# Side-chain substitutions in a nanobody against a lipocalin-like protein

The target was a lipocalin-like domain-containing protein from Alphaproteobacteria: MASPVSGGWHRIETREEFVDAFADKPLVDEGIHFILTADGRISGSVDKQPFSGKWYWSDGYFCRTVCLDGEDLGQDCEIIERRGYQMRYTREKGSGDTSIVEIKLP

The starting binder was a 124-residue nanobody: QVQLVESGGGLVQPGGSLRLSCAASGFDFSHYAMNWVRQPPGKGLEWVSGISARGDVKTYADSVEGRFTIIRDNDKKMVYLQMTSLKTEDTAVYYCARESKRSRFSPGRYLDVEGQGTQVTVSS

The site lay mostly on target strands, where hydrophobic Ile32, Phe34, Val46 and Phe51 were accompanied by charged residues, including Asp29, Glu71, Arg88 and Asp97. Target loops added Glu30 and Asp47. Numbering is sequential along each chain, with no antibody scheme applied. Every structure and binding change here was computed, not measured.

## Trial 1: R102M/S103D/S106Y/P107H

We began in the binder's third loop. Arg102 contacted target Leu68 and Glu71, the Ser103 backbone hydrogen-bonded to target Arg91, Ser106 made only glancing contacts, and Pro107 rested on target Glu92.

With all four replaced, the predicted result was a large loss of binding. No reliable pose emerged, so the cause stayed open.

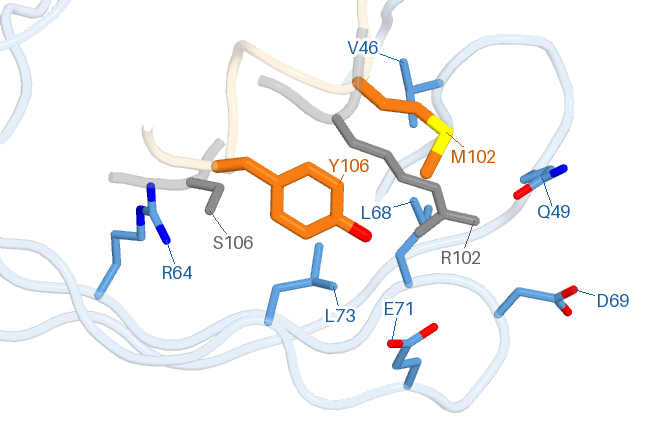
R102M and S106Y near target Arg64, Leu68, Glu71 and Leu73, with old side chains gray, new ones orange and target residues blue. Only one of the repeated predictions is pictured each time, with dashes for its possible hydrogen bonds; the discussion ignores those that don't recur across predictions.

## Trial 2: Y32W/R104W/S106Q/R109Y

Binder Arg104 and Arg109 formed salt bridges with target Asp29 and Asp97, respectively, while binder Tyr32 and Ser106 only grazed the surface.

The modelled interface for this set was far worse than that of the running best, still the starting design. The variant could not be placed reliably; the bulky tryptophans may have been hard to accommodate.

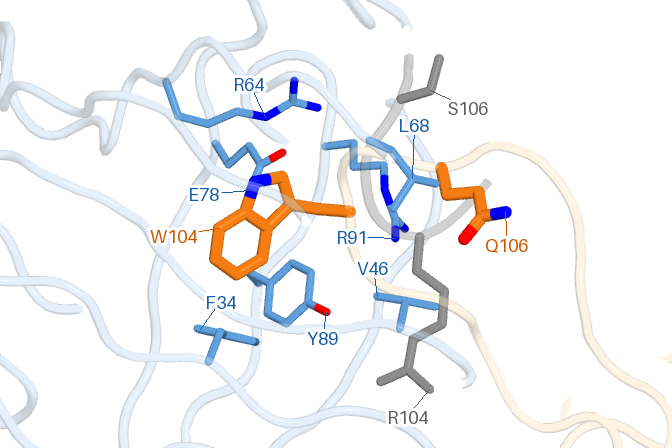
R104W and S106Q near target Phe34, Arg64, Tyr89 and Arg91.

## Trial 3: D28T/S52G/D56N/R102K

Binder Asp28, Ser52 and Asp56 had no steady contacts. Arg102 lay against target Leu68 and paired with target Glu71.

Compared with the running best, this variant showed a predicted gain in affinity, and all four substitutions were carried forward. Thr28 hydrogen-bonded to target Glu30, and Lys102 kept the salt bridge while touching target Leu73. Gly52 brushed target Asp97, and Asn56 stayed free. Shedding two negative charges plausibly suited this acid-rich site, though no substitution was tested alone here.

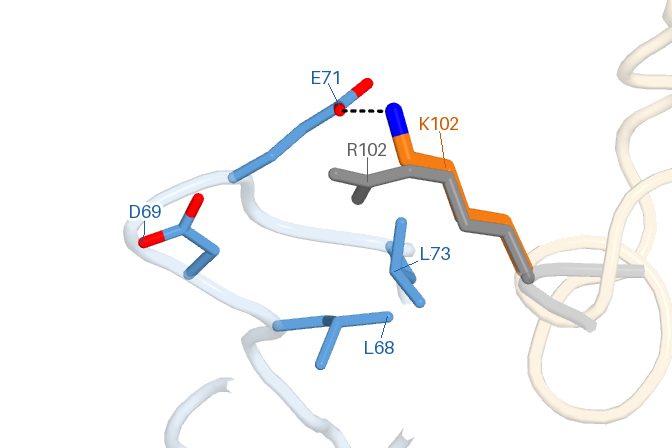
R102K beside target Leu68, Glu71 and Leu73.

## Trial 4: K102I

Binder Lys102, with its salt bridge to target Glu71, next became isoleucine.

The takeaway was that predicted binding deteriorated. There was no dependable pose, but arginine and lysine had both paired with that glutamate, suggesting that a long, positive side chain mattered.

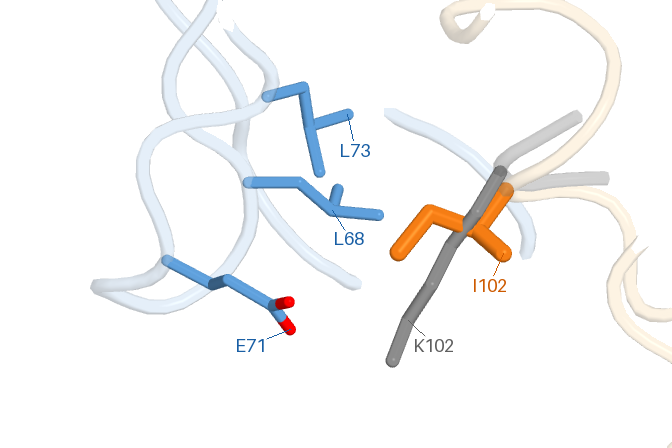
K102I beside target Leu68, Glu71 and Leu73.

## Trial 5: S106P

In the running best, Ser106 hydrogen-bonded to the backbone of target Leu73.

For proline, the prediction was sharply reduced binding, with no trustworthy pose. Proline lacks a hydroxyl and restricts the backbone, and either could have unsettled the loop.

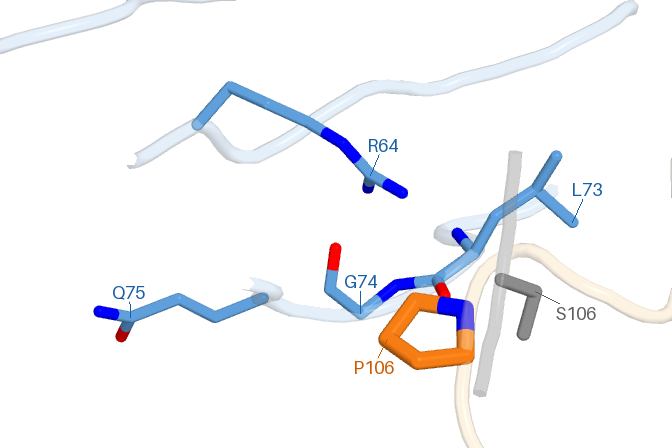
S106P laid onto the earlier design's pose, near target Arg64, Leu73 and Gly74.

## Trial 6: R104Q

Binder Arg104 paired with target Asp29, leaned on target Ile32 and hydrogen-bonded to the backbone of target Ile100. Its own backbone bonded to target Tyr89 and Arg91.

With glutamine, the predicted result was a large improvement, and this became the running best. Gln104 hydrogen-bonded to target Tyr89 and Ser99 and kept the backbone bond to target Arg91. Meanwhile, binder Lys101 switched its salt bridge from target Asp47 to Asp29, and binder Tyr32 gained a hydrogen bond to target Glu30. The shorter amide probably fitted the strands better while freeing the aspartate for another partner.

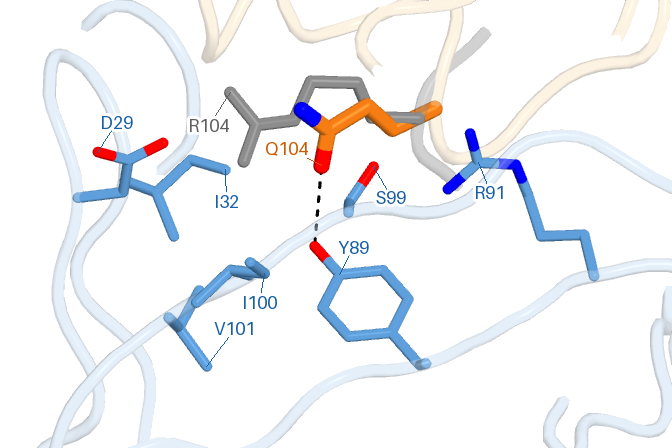
R104Q among target Asp29, Tyr89, Arg91 and Ser99.

## Trial 7: F27L/T28I/S100A/F105L

Binder Phe105 nestled among target Ile32, Val46, Phe51, Arg64 and Tyr89. Binder Thr28 hydrogen-bonded to target Glu30, while binder Phe27 and Ser100 made little contact.

The computed interface was far worse than that of the running best, and its geometry was uncertain. Losing the Phe105 ring or the Thr28 hydroxyl could have contributed.

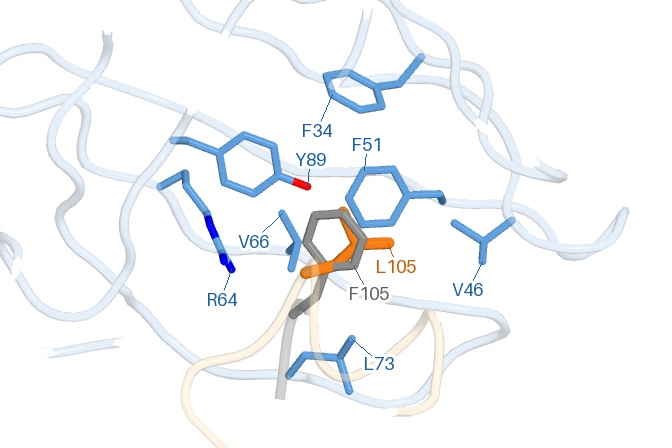
F105L among target Phe34, Val46, Phe51 and Tyr89.

## Trial 8: Q104Y

Tyrosine replaced binder Gln104, which had hydrogen-bonded to target Tyr89, Arg91 and Ser99.

Against the running best, this binder showed a large predicted loss of affinity and no settled pose. Since arginine had also fared worse than glutamine, the position seemed to prefer a modestly sized polar group.

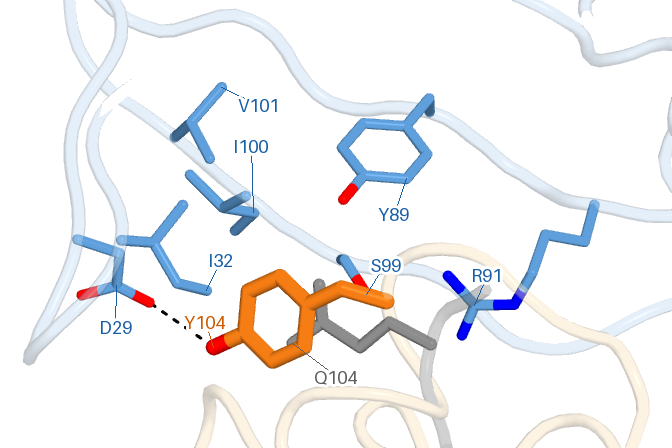
Q104Y among target Tyr89, Arg91 and Ser99.

## Trial 9: T28D

Binder Thr28 held target Glu30 through both side-chain and backbone hydrogen bonds. This substitution restored the starting aspartate.

The upshot was weaker predicted binding. Only the backbone bond survived, and the new carboxylate sat near target Asp29, where repulsion was likely. That suggested D28T had supplied some of the gain in trial 3.

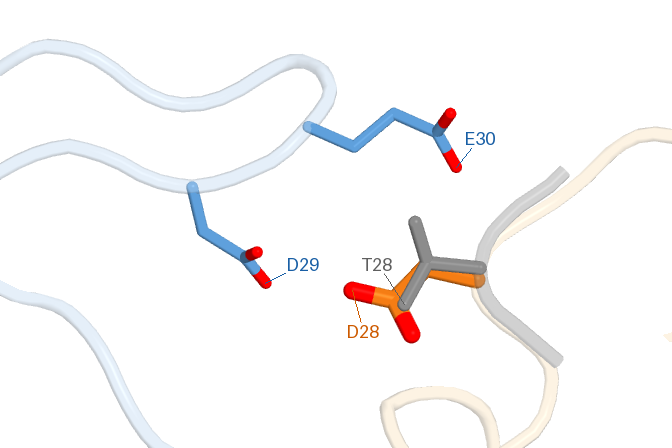
T28D beside target Asp29 and Glu30.

## Trial 10: A53R

In the binder's second loop, Ala53 made a backbone hydrogen bond to target Asp97.

The predicted call for arginine was greatly reduced binding. Arg53 formed a salt bridge with target Asp29, but the pose shifted, and binder Thr28 and His31 lost their hydrogen bonds to target Glu30 and Asp29. The new pairing apparently came at the expense of a better arrangement.

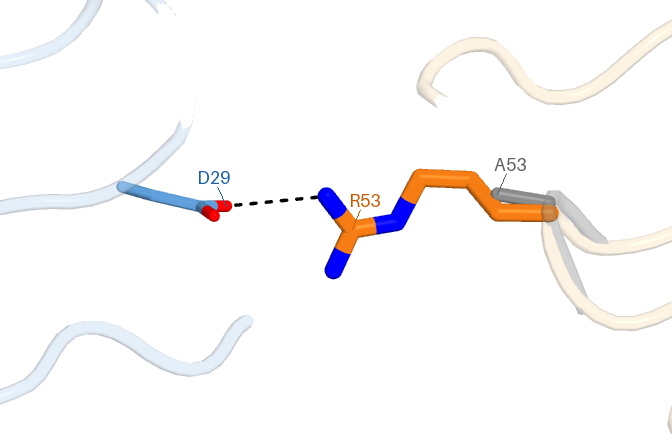
A53R near target Asp29, with the old binder laid onto the new pose.

## Trial 11: F27Y/A53G/F105M/S106T

On the binder, Phe27 grazed target Glu30, Ala53 bonded to target Asp97, Phe105 occupied the hydrophobic patch, and Ser106 touched target Leu73.

Changing all four brought a large predicted loss of binding. In a shifted pose, Tyr27 and Gly53 had no steady contacts, although Thr106 bonded to the backbone of target Leu73. Met105 reached target Val46 and Phe51 but missed Ile32 and Tyr89, so poorer packing was one possible cause.

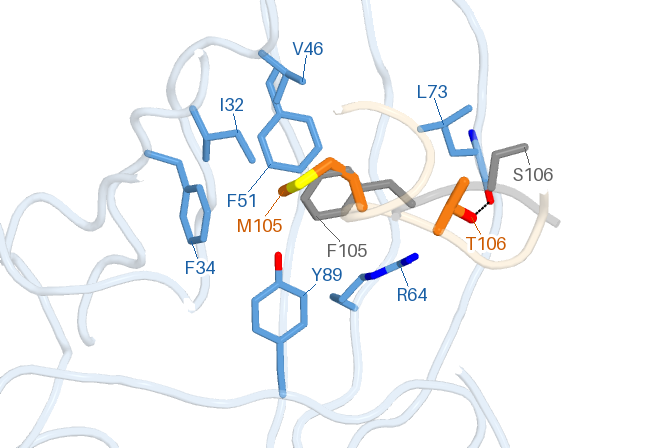
F105M and S106T near target Val46, Phe51, Arg64 and Leu73.

## Trial 12: A53M

Binder Ala53, backbone-bonded to target Asp97, this time became methionine.

The modelled interface was about equal to that of the running best, so alanine stayed. Met53 lay against target Thr98, Ser99 and Ile100, but the backbone bond disappeared, as did binder Gln104's packing against target Arg91. Gains and losses may have cancelled, and size alone seemed unlikely to explain arginine's result.

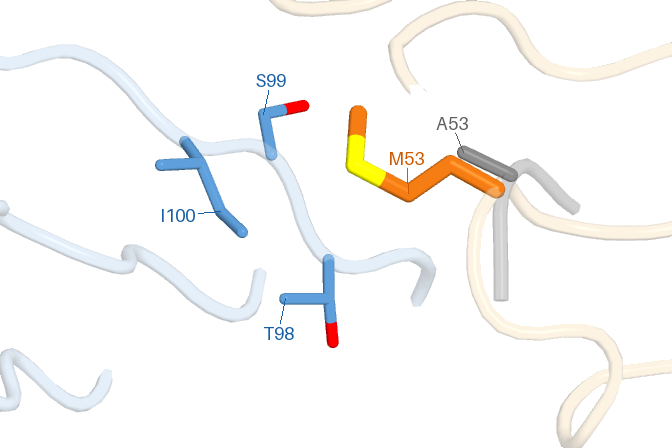
A53M beside target Thr98, Ser99 and Ile100.

## Trial 13: H31N/Y32H/V57L/K101Y

Binder His31 and Tyr32 hydrogen-bonded to target Asp29 and Glu30, and binder Val57 skimmed the surface. Binder Lys101 paired with target Asp29 and contacted target Ile32 and Asp47.

Relative to the running best, predicted affinity fell steeply. Asn31 and Tyr101 both hydrogen-bonded to target Asp29, and Leu57 gained packing, but His32 had no steady partner and binder Phe105 left target Ile32. Neutral hydrogen bonds may have been a poor exchange for the salt bridge.

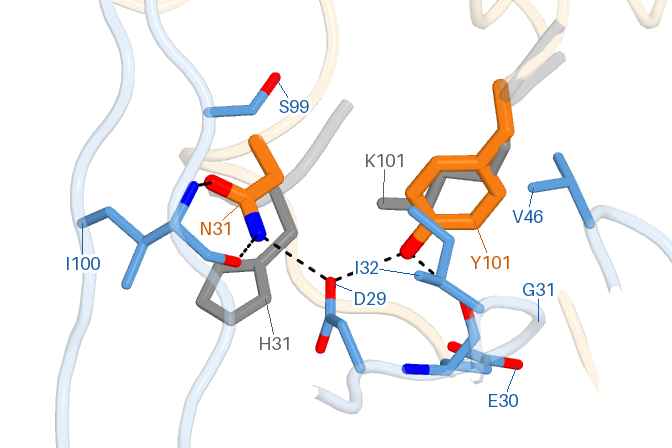
K101Y and H31N near target Asp29, Glu30, Ile32 and Ile100.

## Trial 14: H31R/A33H/V57L/F105M

Binder His31 bonded to target Asp29, while binder Ala33 and Val57 made marginal contacts and Phe105 sat in the hydrophobic patch.

Here the takeaway was that predicted binding deteriorated badly. Arg31 paired with target Asp29 and Met105 covered much of the patch, yet the pose shifted and binder Thr28, Tyr32 and Gln104 each lost a hydrogen bond. That rearrangement may have outweighed the new contacts.

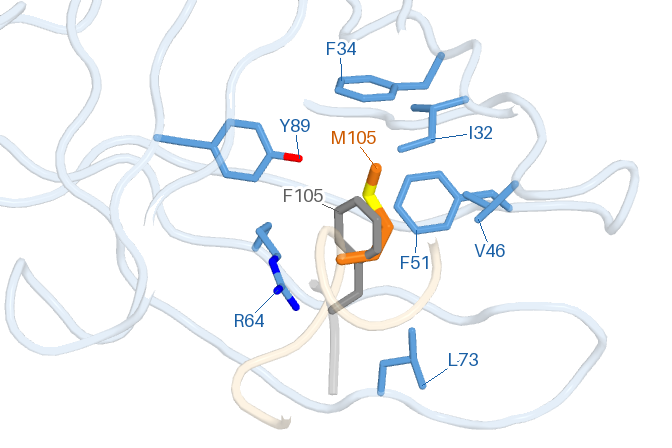
F105M among target Ile32, Phe34, Val46 and Phe51.

## Trial 15: F105I

This trial changed only binder Phe105, whose neighbors included target Ile32, Val46, Phe51 and Tyr89.

The prediction was much weaker binding. Ile105 kept target Val46 and Phe51 but traded Ile32 and Tyr89 for Leu68 and Leu73, and binder Gln104 lost its hydrogen bond to target Tyr89. Hydrophobicity alone appeared insufficient: the flat ring probably both spanned the patch and positioned its neighbor.

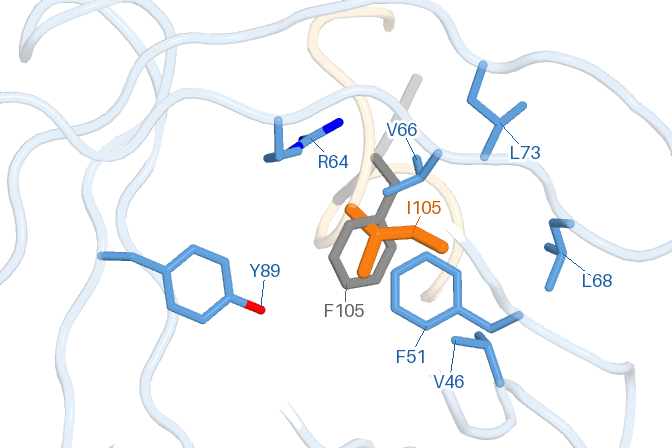
F105I among target Val46, Phe51, Leu68 and Leu73.

## Trial 16: T28H/G52K/F105D/Y110N

Binder Thr28 bonded to target Glu30 and binder Phe105 covered the patch, while Gly52 and Tyr110 lightly touched target Asp97 and Glu71.

Together, the substitutions produced a large predicted loss of binding and no reliable pose. A carboxylate would be costly to bury among hydrophobic residues, although its effect was not isolated.

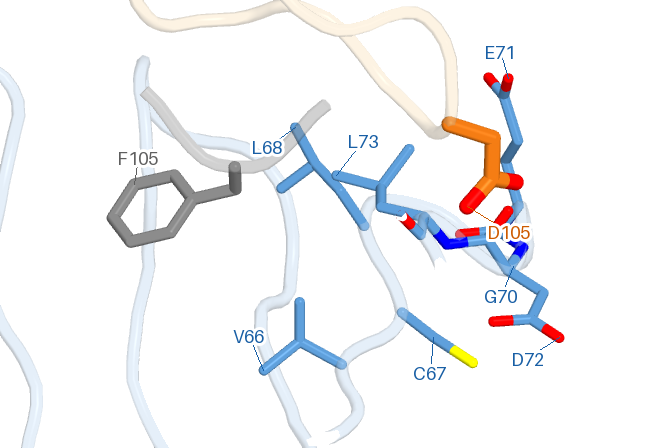
F105D laid onto the earlier design's pose, near target Val66, Leu68 and Leu73.

## Trial 17: R54F

Binder Arg54 touched and hydrogen-bonded to target Thr98, close to target Arg88.

With phenylalanine, the computed interface was better than that of the running best, and the substitution was kept. Phe54 lay against target Arg88, Thr98 and Ile100, and binder His31 and Val57 gained packing, though binder Gln104 lost its hydrogen bond to target Ser99. The ring likely replaced repulsion between two arginines with favorable contact.

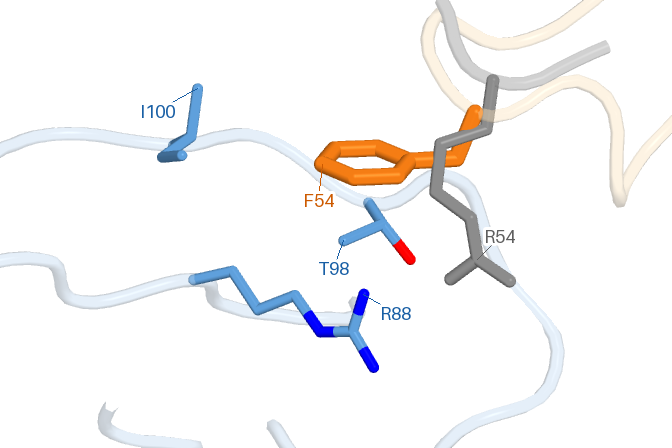
R54F beside target Arg88, Thr98 and Ile100.

## Trial 18: S100R

Binder Ser100, which only brushed target Asp47, became arginine.

Compared with the running best, the variant showed a large predicted loss of affinity. Arg100 formed a salt bridge with target Asp47, while binder Lys101 lost target Ile32 and binder His31 lost target Ile100. Other contacts were gained, so these changes did not readily explain the drop.

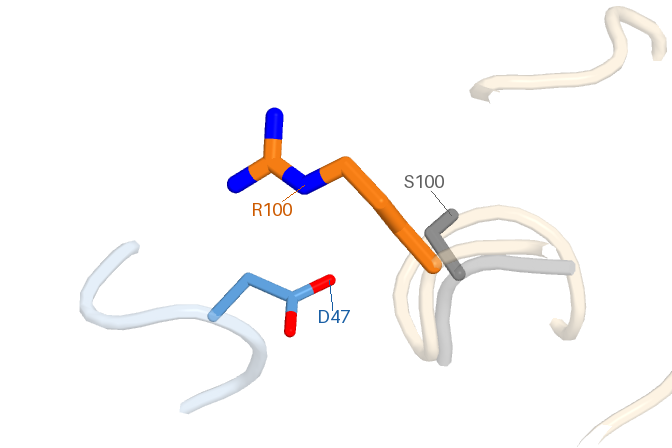
S100R beside target Asp47.

## The overall best and what the predictions favored

The overall best came from trial 17, carried D28T/S52G/R54F/D56N/R102K/R104Q, and was predicted to bind far better than the start, with a confidently modelled interface.

Its sequence was: QVQLVESGGGLVQPGGSLRLSCAASGFTFSHYAMNWVRQPPGKGLEWVSGIGAFGNVKTYADSVEGRFTIIRDNDKKMVYLQMTSLKTEDTAVYYCARESKKSQFSPGRYLDVEGQGTQVTVSS

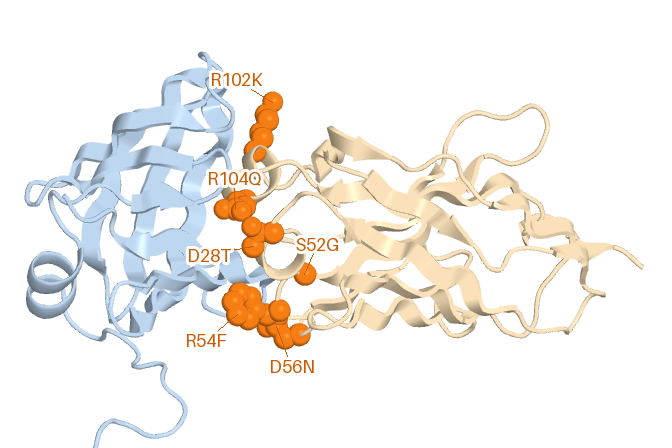
The final complex, with the target pale blue, the binder pale orange and side chains that differ from the start as orange spheres.

The predictions favored an interface built around the binder's third loop: phenylalanine at 105 on the hydrophobic patch, glutamine at 104 against target Tyr89 and Arg91, and lysines at 101 and 102 facing target Asp29 and Glu71. Around that core, they favored hydrogen-bonding side chains at binder positions 28, 31 and 32 for target Asp29 and Glu30, and an uncharged ring at 54 beside target Arg88.

They disfavored like charges facing the target at 28 and 54, isoleucine at 102 or 105, bulky residues at 104 and proline at 106. They also disfavored arginine at 53 or 100, where a new salt bridge was no guarantee of a better interface.